Antibody Fv design against a Lachnospiraceae rubredoxin-like domain-containing protein

This site on a rubredoxin-like domain-containing protein from Lachnospiraceae mixes acidic side chains with tyrosines and aliphatic residues, spread over strands and loops. A binder has to cover the nonpolar surfaces while leaving carboxylates and backbone groups either in water or paired with a polar partner.

Target sequence: MTGNEVLIKTPEEAIETIKSNMPTSGYQMLRESLDMAITALEEIPQYWAIGTVEECREAAENQIPKTPDYEGDGYADGHMVYDTWICPNCGEYYEVDHDDYRYCPNCGQALDHVI

Starting Fv: VH: QVQLTESGPGLVAPSQSLSITCTVSGFSLTRYSVHWVRQPPGKGLEWLVVITRKGSEYYNSALKSRLSISKDNSKSQVFLKMNSLQTDDTAMYYCARSPTMGYWGQGTTLTVSS VL: DIELTQSPATLSVTPGDSVSLSCRASQSVDIYLHWYQQKSHESPRLLIKYAKVLESGIPSRFSGSGSGTDFTLSINSVETEDFGMYFCQQAYNLPPTFGGGTKLEIK

Every verdict on binding rests on a predicted rating of the interface, and the structures too are computed, not measured. Numbering is sequential along each chain, with no antibody scheme. Each round mutates the incumbent, the best design so far, and is compared with it.

1. Heavy-chain Ser56Asn changes a CDR-H2 serine that only grazes target Asp73. The variant ranks about level with the starting design and is not kept. Asparagine hydrogen-bonds to both the backbone and side chain of Asp73, perhaps only repaying the cost of displacing water.

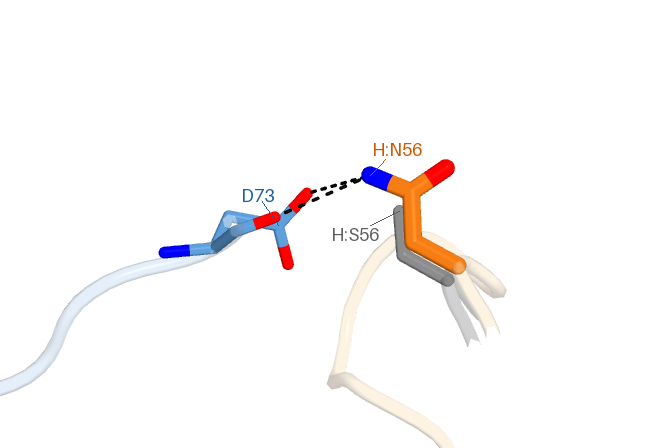
Heavy-chain Ser56Asn beside target Asp73, with the old side chain in gray, the new one in orange and the target in blue. Dashes in these pictures mark polar contacts in a single prediction; the text follows the consensus of the predictions, so the two can differ.

2. Heavy-chain Tyr58Lys replaces a CDR-H2 ring lying against target Gly74 and Tyr75. Predicted binding hardly moves, and tyrosine stays. Lysine still meets Tyr75, while light-chain hydrogen bonds to target His79 and Gly78 disappear. The contacts do not explain why those losses are tolerated.

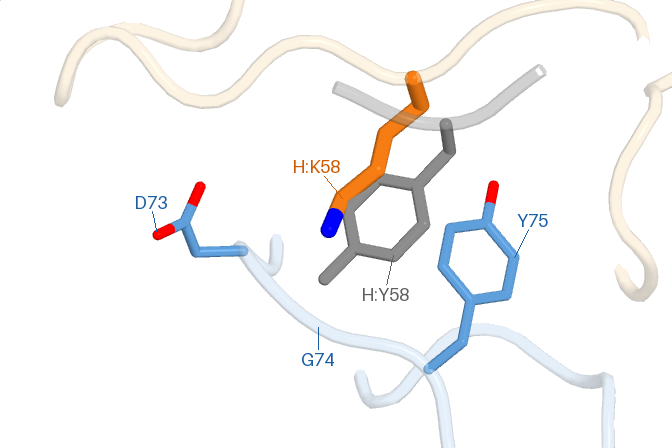
Heavy-chain Tyr58Lys with target Asp73, Gly74 and Tyr75.

3. Light-chain Tyr32Phe removes the hydroxyl from a CDR-L1 ring resting on target Tyr82 and Ile115. The modelled interface improves, and the variant becomes the incumbent. Phenylalanine keeps both contacts, suggesting that this nonpolar patch suits the ring but offers the hydroxyl little.

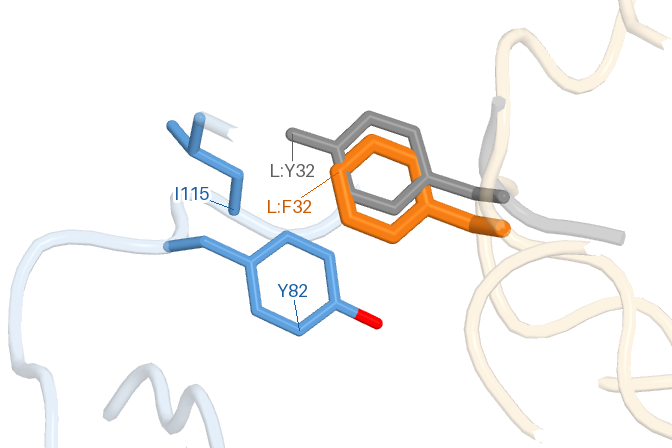
Light-chain Tyr32Phe with target Tyr82 and Ile115.

4. Light-chain Leu94Glu puts an acid in CDR-L3, where leucine contacts target Tyr75 and shares a backbone hydrogen bond with target Gly78. The mutation is predicted to strengthen binding and is carried forward. Both contacts persist, and light-chain Tyr50 picks up packing against target Val114. Glutamate may suit a partly solvated position better, though its own contacts show no clear cause.

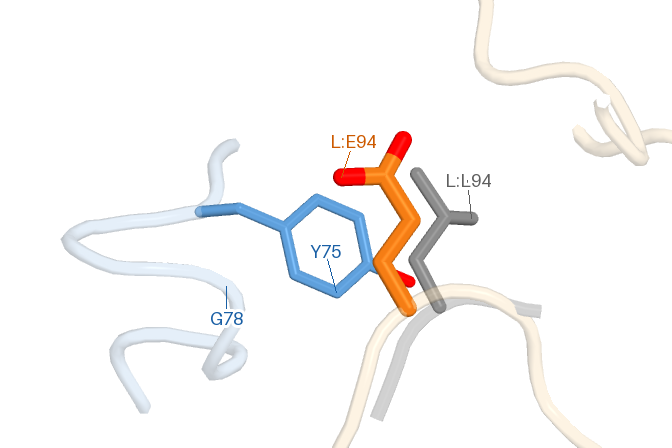
Light-chain Leu94Glu with target Tyr75 and Gly78.

5. Heavy-chain Gly102Ser adds a small side chain at a CDR-H3 position with no consistent target contact. The ranking is essentially unchanged, so glycine remains. Serine finds no steady partner either, which probably explains the indifference.

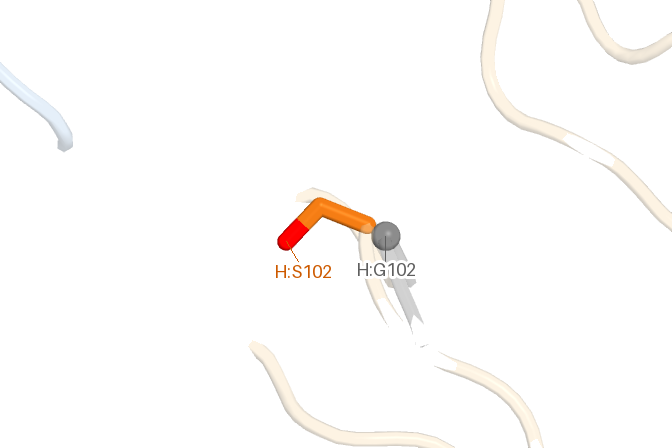
Heavy-chain Gly102Ser, with no target residue near enough to draw.

6. Heavy-chain Ser98Gly deletes a CDR-H3 side chain that hydrogen-bonds to target Glu71. It scores about even with the incumbent, which stands. That bond goes, as do contacts from heavy-chain Thr52 and Lys54 to target Asp73. Gains elsewhere, including a salt bridge from heavy-chain Arg53 to Glu71, may compensate.

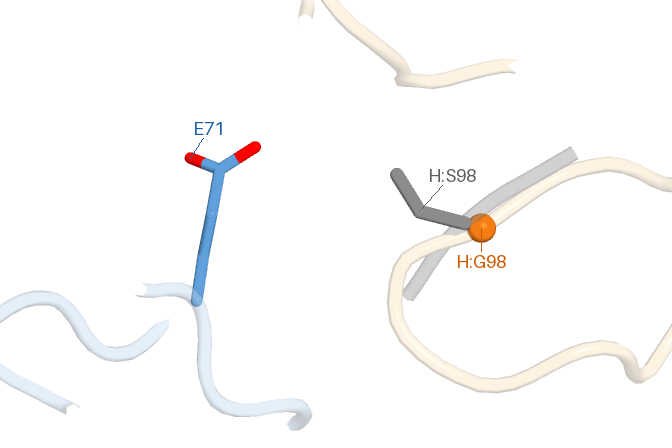
Heavy-chain Ser98Gly with target Glu71.

7. Heavy-chain Arg31Lys alters a CDR-H1 residue that hydrogen-bonds to the backbone of target Gly91 and holds target Tyr93 through packing and its own backbone. Predicted binding is similar, and arginine is retained. Lysine keeps the Tyr93 contacts and loses the Gly91 bond, which therefore seems dispensable.

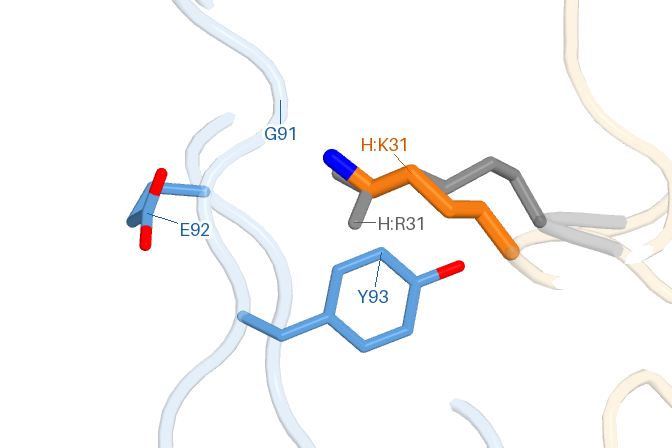
Heavy-chain Arg31Lys with target Gly91, Glu92 and Tyr93.

8. Light-chain Val53Gly strips away a CDR-L2 side chain that sits against target Thr67. The variant scores below the incumbent and is dropped. Glycine scarcely reaches Thr67, and although light-chain Lys49 gains contacts there, they apparently cannot replace valine's nonpolar cover. A more flexible backbone may also cost something.

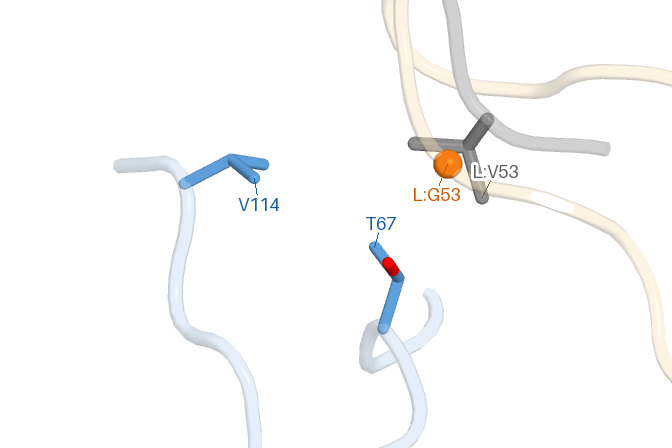
Light-chain Val53Gly with target Thr67 and Val114.

9. Heavy-chain Arg53Leu exchanges a CDR-H2 arginine, currently lying against target Tyr93, for a branched hydrocarbon. It ranks far worse, and the incumbent stays. No reliable pose emerges, so there are no new contacts to interpret. One possibility is that a side chain unable to hydrogen-bond fits poorly beside this acidic surface.

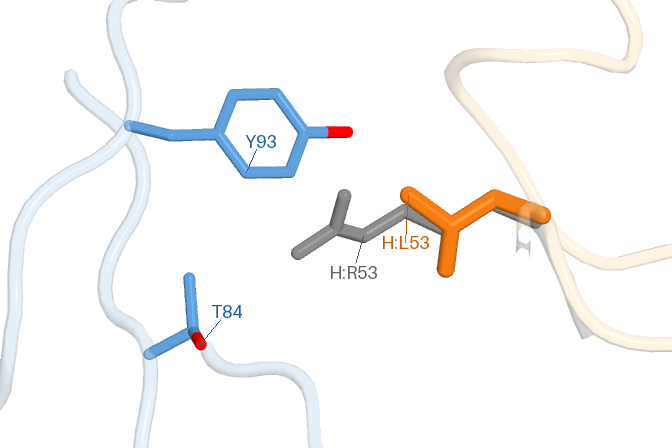
Heavy-chain Arg53Leu laid onto the earlier design's pose, with target Thr84 and Tyr93.

10. Light-chain Glu94Trp places a large aromatic group where glutamate touches target Tyr75 and pairs, backbone to backbone, with target Gly78. This is predicted to weaken binding, so glutamate is kept. Tryptophan makes the same contacts, leaving the decline unexplained, but the results for leucine and tryptophan together suggest a preference for polarity or negative charge.

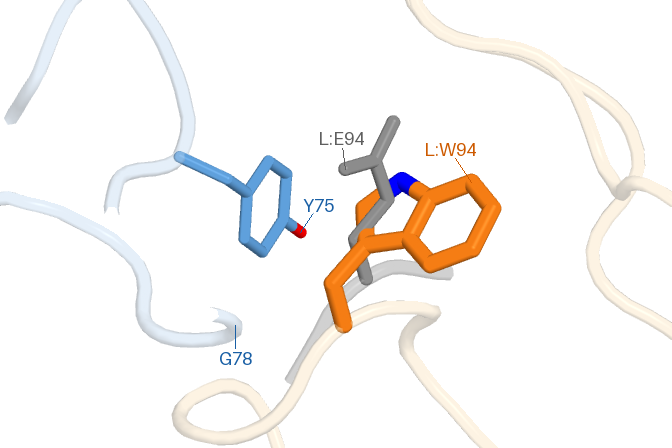
Light-chain Glu94Trp with target Tyr75 and Gly78.

11. Light-chain Tyr92Phe takes the hydroxyl off a CDR-L3 residue that leans on target His79 and shares a backbone hydrogen bond with target Met80. The result is a near tie, and the mutation is not adopted. Both interactions survive, so the hydroxyl appears to add little.

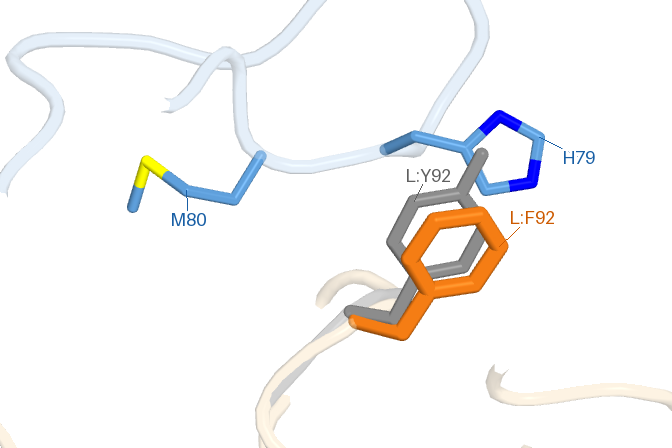
Light-chain Tyr92Phe with target His79 and Met80.

12. Heavy-chain Tyr32Leu replaces a CDR-H1 ring that just brushes target Tyr93. The variant ranks better and takes over as incumbent. Leucine packs against target Glu71, and the backbone of heavy-chain Ser33 gains a hydrogen bond to that acid. Heavy-chain Arg53 shifts from Tyr93 to target Gly72 and Asp73, while heavy-chain Arg31 loses its hydrogen bonds. The smaller side chain plausibly lets the loop settle around Glu71.

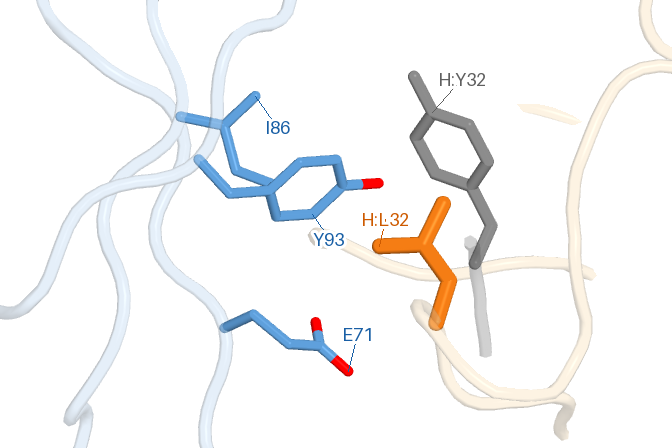
Heavy-chain Tyr32Leu with target Glu71, Ile86 and Tyr93.

13. Light-chain Tyr92Thr removes the ring that meets target His79, at the position whose backbone pairs with target Met80. The modelled interface holds steady, and tyrosine stays. Threonine gives up the His79 packing but preserves the Met80 bond, suggesting that the main chain matters more here than the ring.

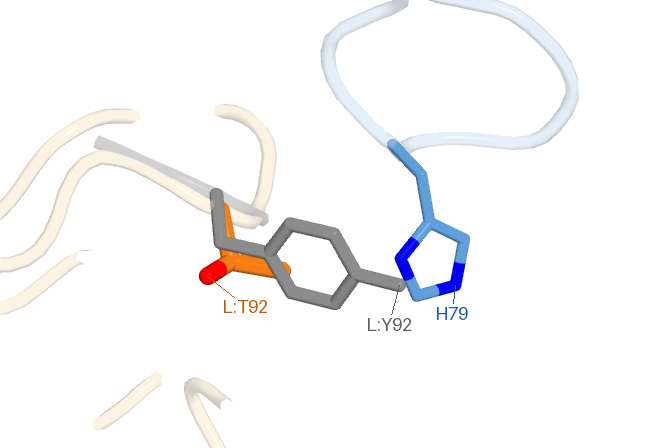
Light-chain Tyr92Thr with target His79.

14. Heavy-chain Pro99Ile changes a CDR-H3 proline in contact with target Asp69 and Ile86. Little separates the variant from the incumbent, which remains. Isoleucine reaches target Tyr82 instead, and heavy-chain Leu32 gains packing, but lost hydrogen bonds to target Gly72 and His79 may offset this.

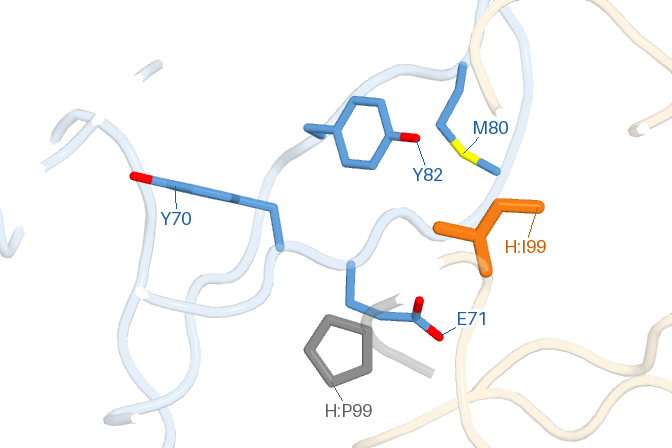
Heavy-chain Pro99Ile, with the old binder laid onto the new pose, beside target Tyr70, Glu71, Met80 and Tyr82.

15. Heavy-chain Pro99Phe substitutes an aromatic ring for the same proline, still touching target Asp69 and Ile86. The design scores above the incumbent and replaces it. Phenylalanine spans target Glu71, Met80 and Tyr82. Heavy-chain Arg31 gains a salt bridge to target Glu92, while heavy-chain Arg53 loses one to target Asp83. The broad, flat ring probably fills this space better than proline or isoleucine.

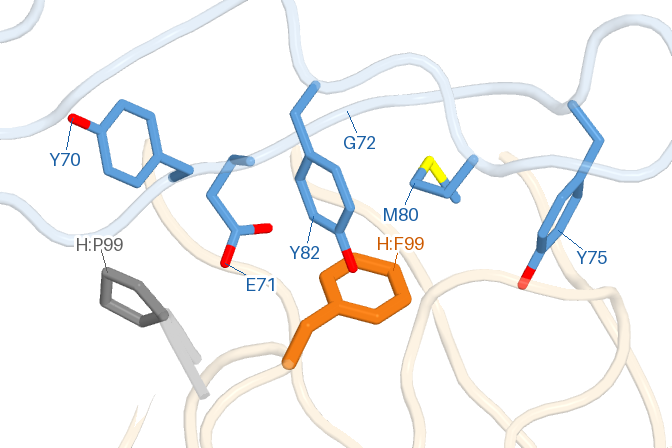
Heavy-chain Pro99Phe, with the old binder laid onto the new pose, beside target Tyr70, Glu71, Gly72, Tyr75, Met80 and Tyr82.

16. Heavy-chain Lys54Asp reverses the charge of a CDR-H2 residue that meets target Asp73 through packing and a backbone hydrogen bond. Predicted binding stays much the same, and lysine is retained. Aspartate keeps both contacts but brings like charges together. New contacts from heavy-chain Arg53, including a salt bridge to target Asp83, may balance the repulsion.

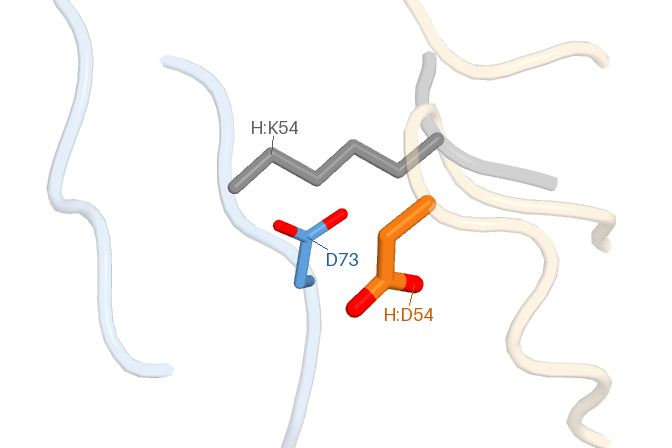
Heavy-chain Lys54Asp with target Asp73.

17. Heavy-chain Leu32Glu introduces an acid where leucine lies against target Glu71 and Ile86. The two designs rank about equally, so leucine stays. Glutamate sits near the like charge of Glu71 but packs against and hydrogen-bonds to target Tyr93. This tolerance hints that leucine's earlier advantage owes more to shedding tyrosine's bulk than to hydrophobicity.

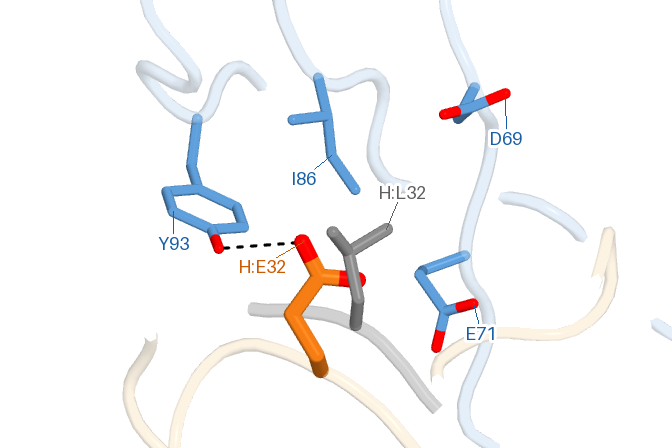
Heavy-chain Leu32Glu with target Asp69, Glu71, Ile86 and Tyr93.

18. Heavy-chain Arg53Tyr replaces an arginine that now forms a salt bridge with target Asp73. The variant scores on a par with the incumbent and is not taken forward. Tyrosine lies along target Glu71, Gly72 and Asp73 and hydrogen-bonds to target Asp83 and Thr84. Reach and hydrogen bonding may thus matter more than charge, although the leucine comparison comes from an earlier design.

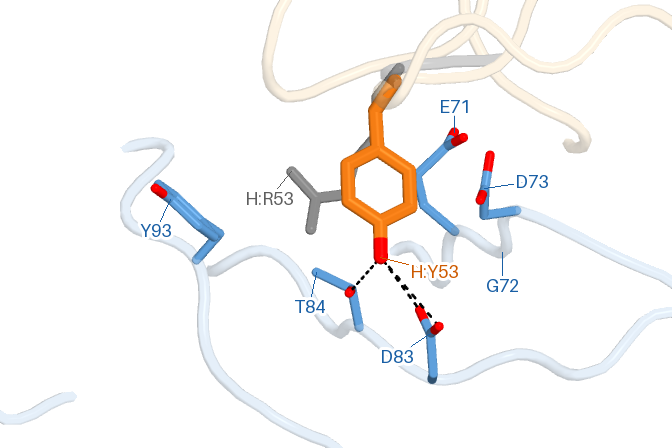
Heavy-chain Arg53Tyr with target Glu71, Gly72, Asp73, Asp83, Thr84 and Tyr93.

The best design overall is the incumbent from round 15, carrying heavy-chain Tyr32Leu + Pro99Phe and light-chain Tyr32Phe + Leu94Glu. It ranks far better than the start, and its interface is predicted with confidence.

Final Fv: VH: QVQLTESGPGLVAPSQSLSITCTVSGFSLTRLSVHWVRQPPGKGLEWLVVITRKGSEYYNSALKSRLSISKDNSKSQVFLKMNSLQTDDTAMYYCARSFTMGYWGQGTTLTVSS VL: DIELTQSPATLSVTPGDSVSLSCRASQSVDIFLHWYQQKSHESPRLLIKYAKVLESGIPSRFSGSGSGTDFTLSINSVETEDFGMYFCQQAYNEPPTFGGGTKLEIK

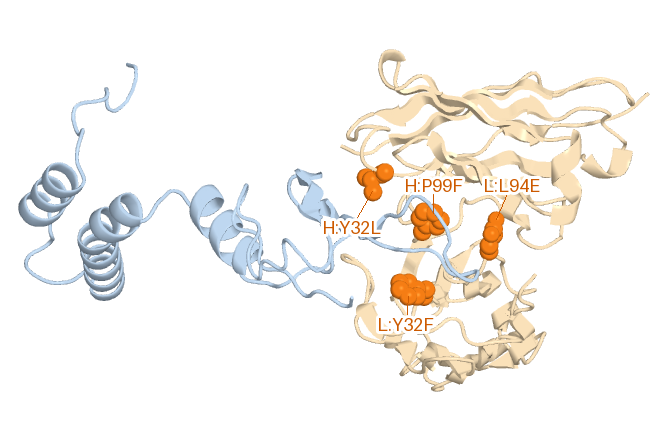
The whole final complex, with the target in pale blue, the binder in pale orange and side chains that differ from the start as orange spheres.

The predictions favor phenylalanines around target Tyr82: one at heavy-chain 99, also covering target Glu71 and Met80, and one at light-chain 32, also covering target Ile115. They prefer leucine to tyrosine at heavy-chain 32, where glutamate is tolerated too, and glutamate to either hydrophobic residue tried at light-chain 94. Heavy-chain 53 appears to need a long side chain that can hydrogen-bond, such as arginine or tyrosine.

Around that packing, the modelled interface supplies partners for the target's acids. Heavy-chain Arg97 and light-chain Lys49 meet Asp69, heavy-chain Ser33 and Ser98 meet Glu71, CDR-H2 surrounds Asp73, and heavy-chain Arg31 meets Glu92. Light-chain 92 and 94 pair through their backbones with target Met80 and Gly78. Extra hydrogen bonds alone, as at heavy-chain 56, need not improve predicted binding. The predictions argue against glycine at light-chain 53, tryptophan at light-chain 94 and, most strongly, leucine at heavy-chain 53.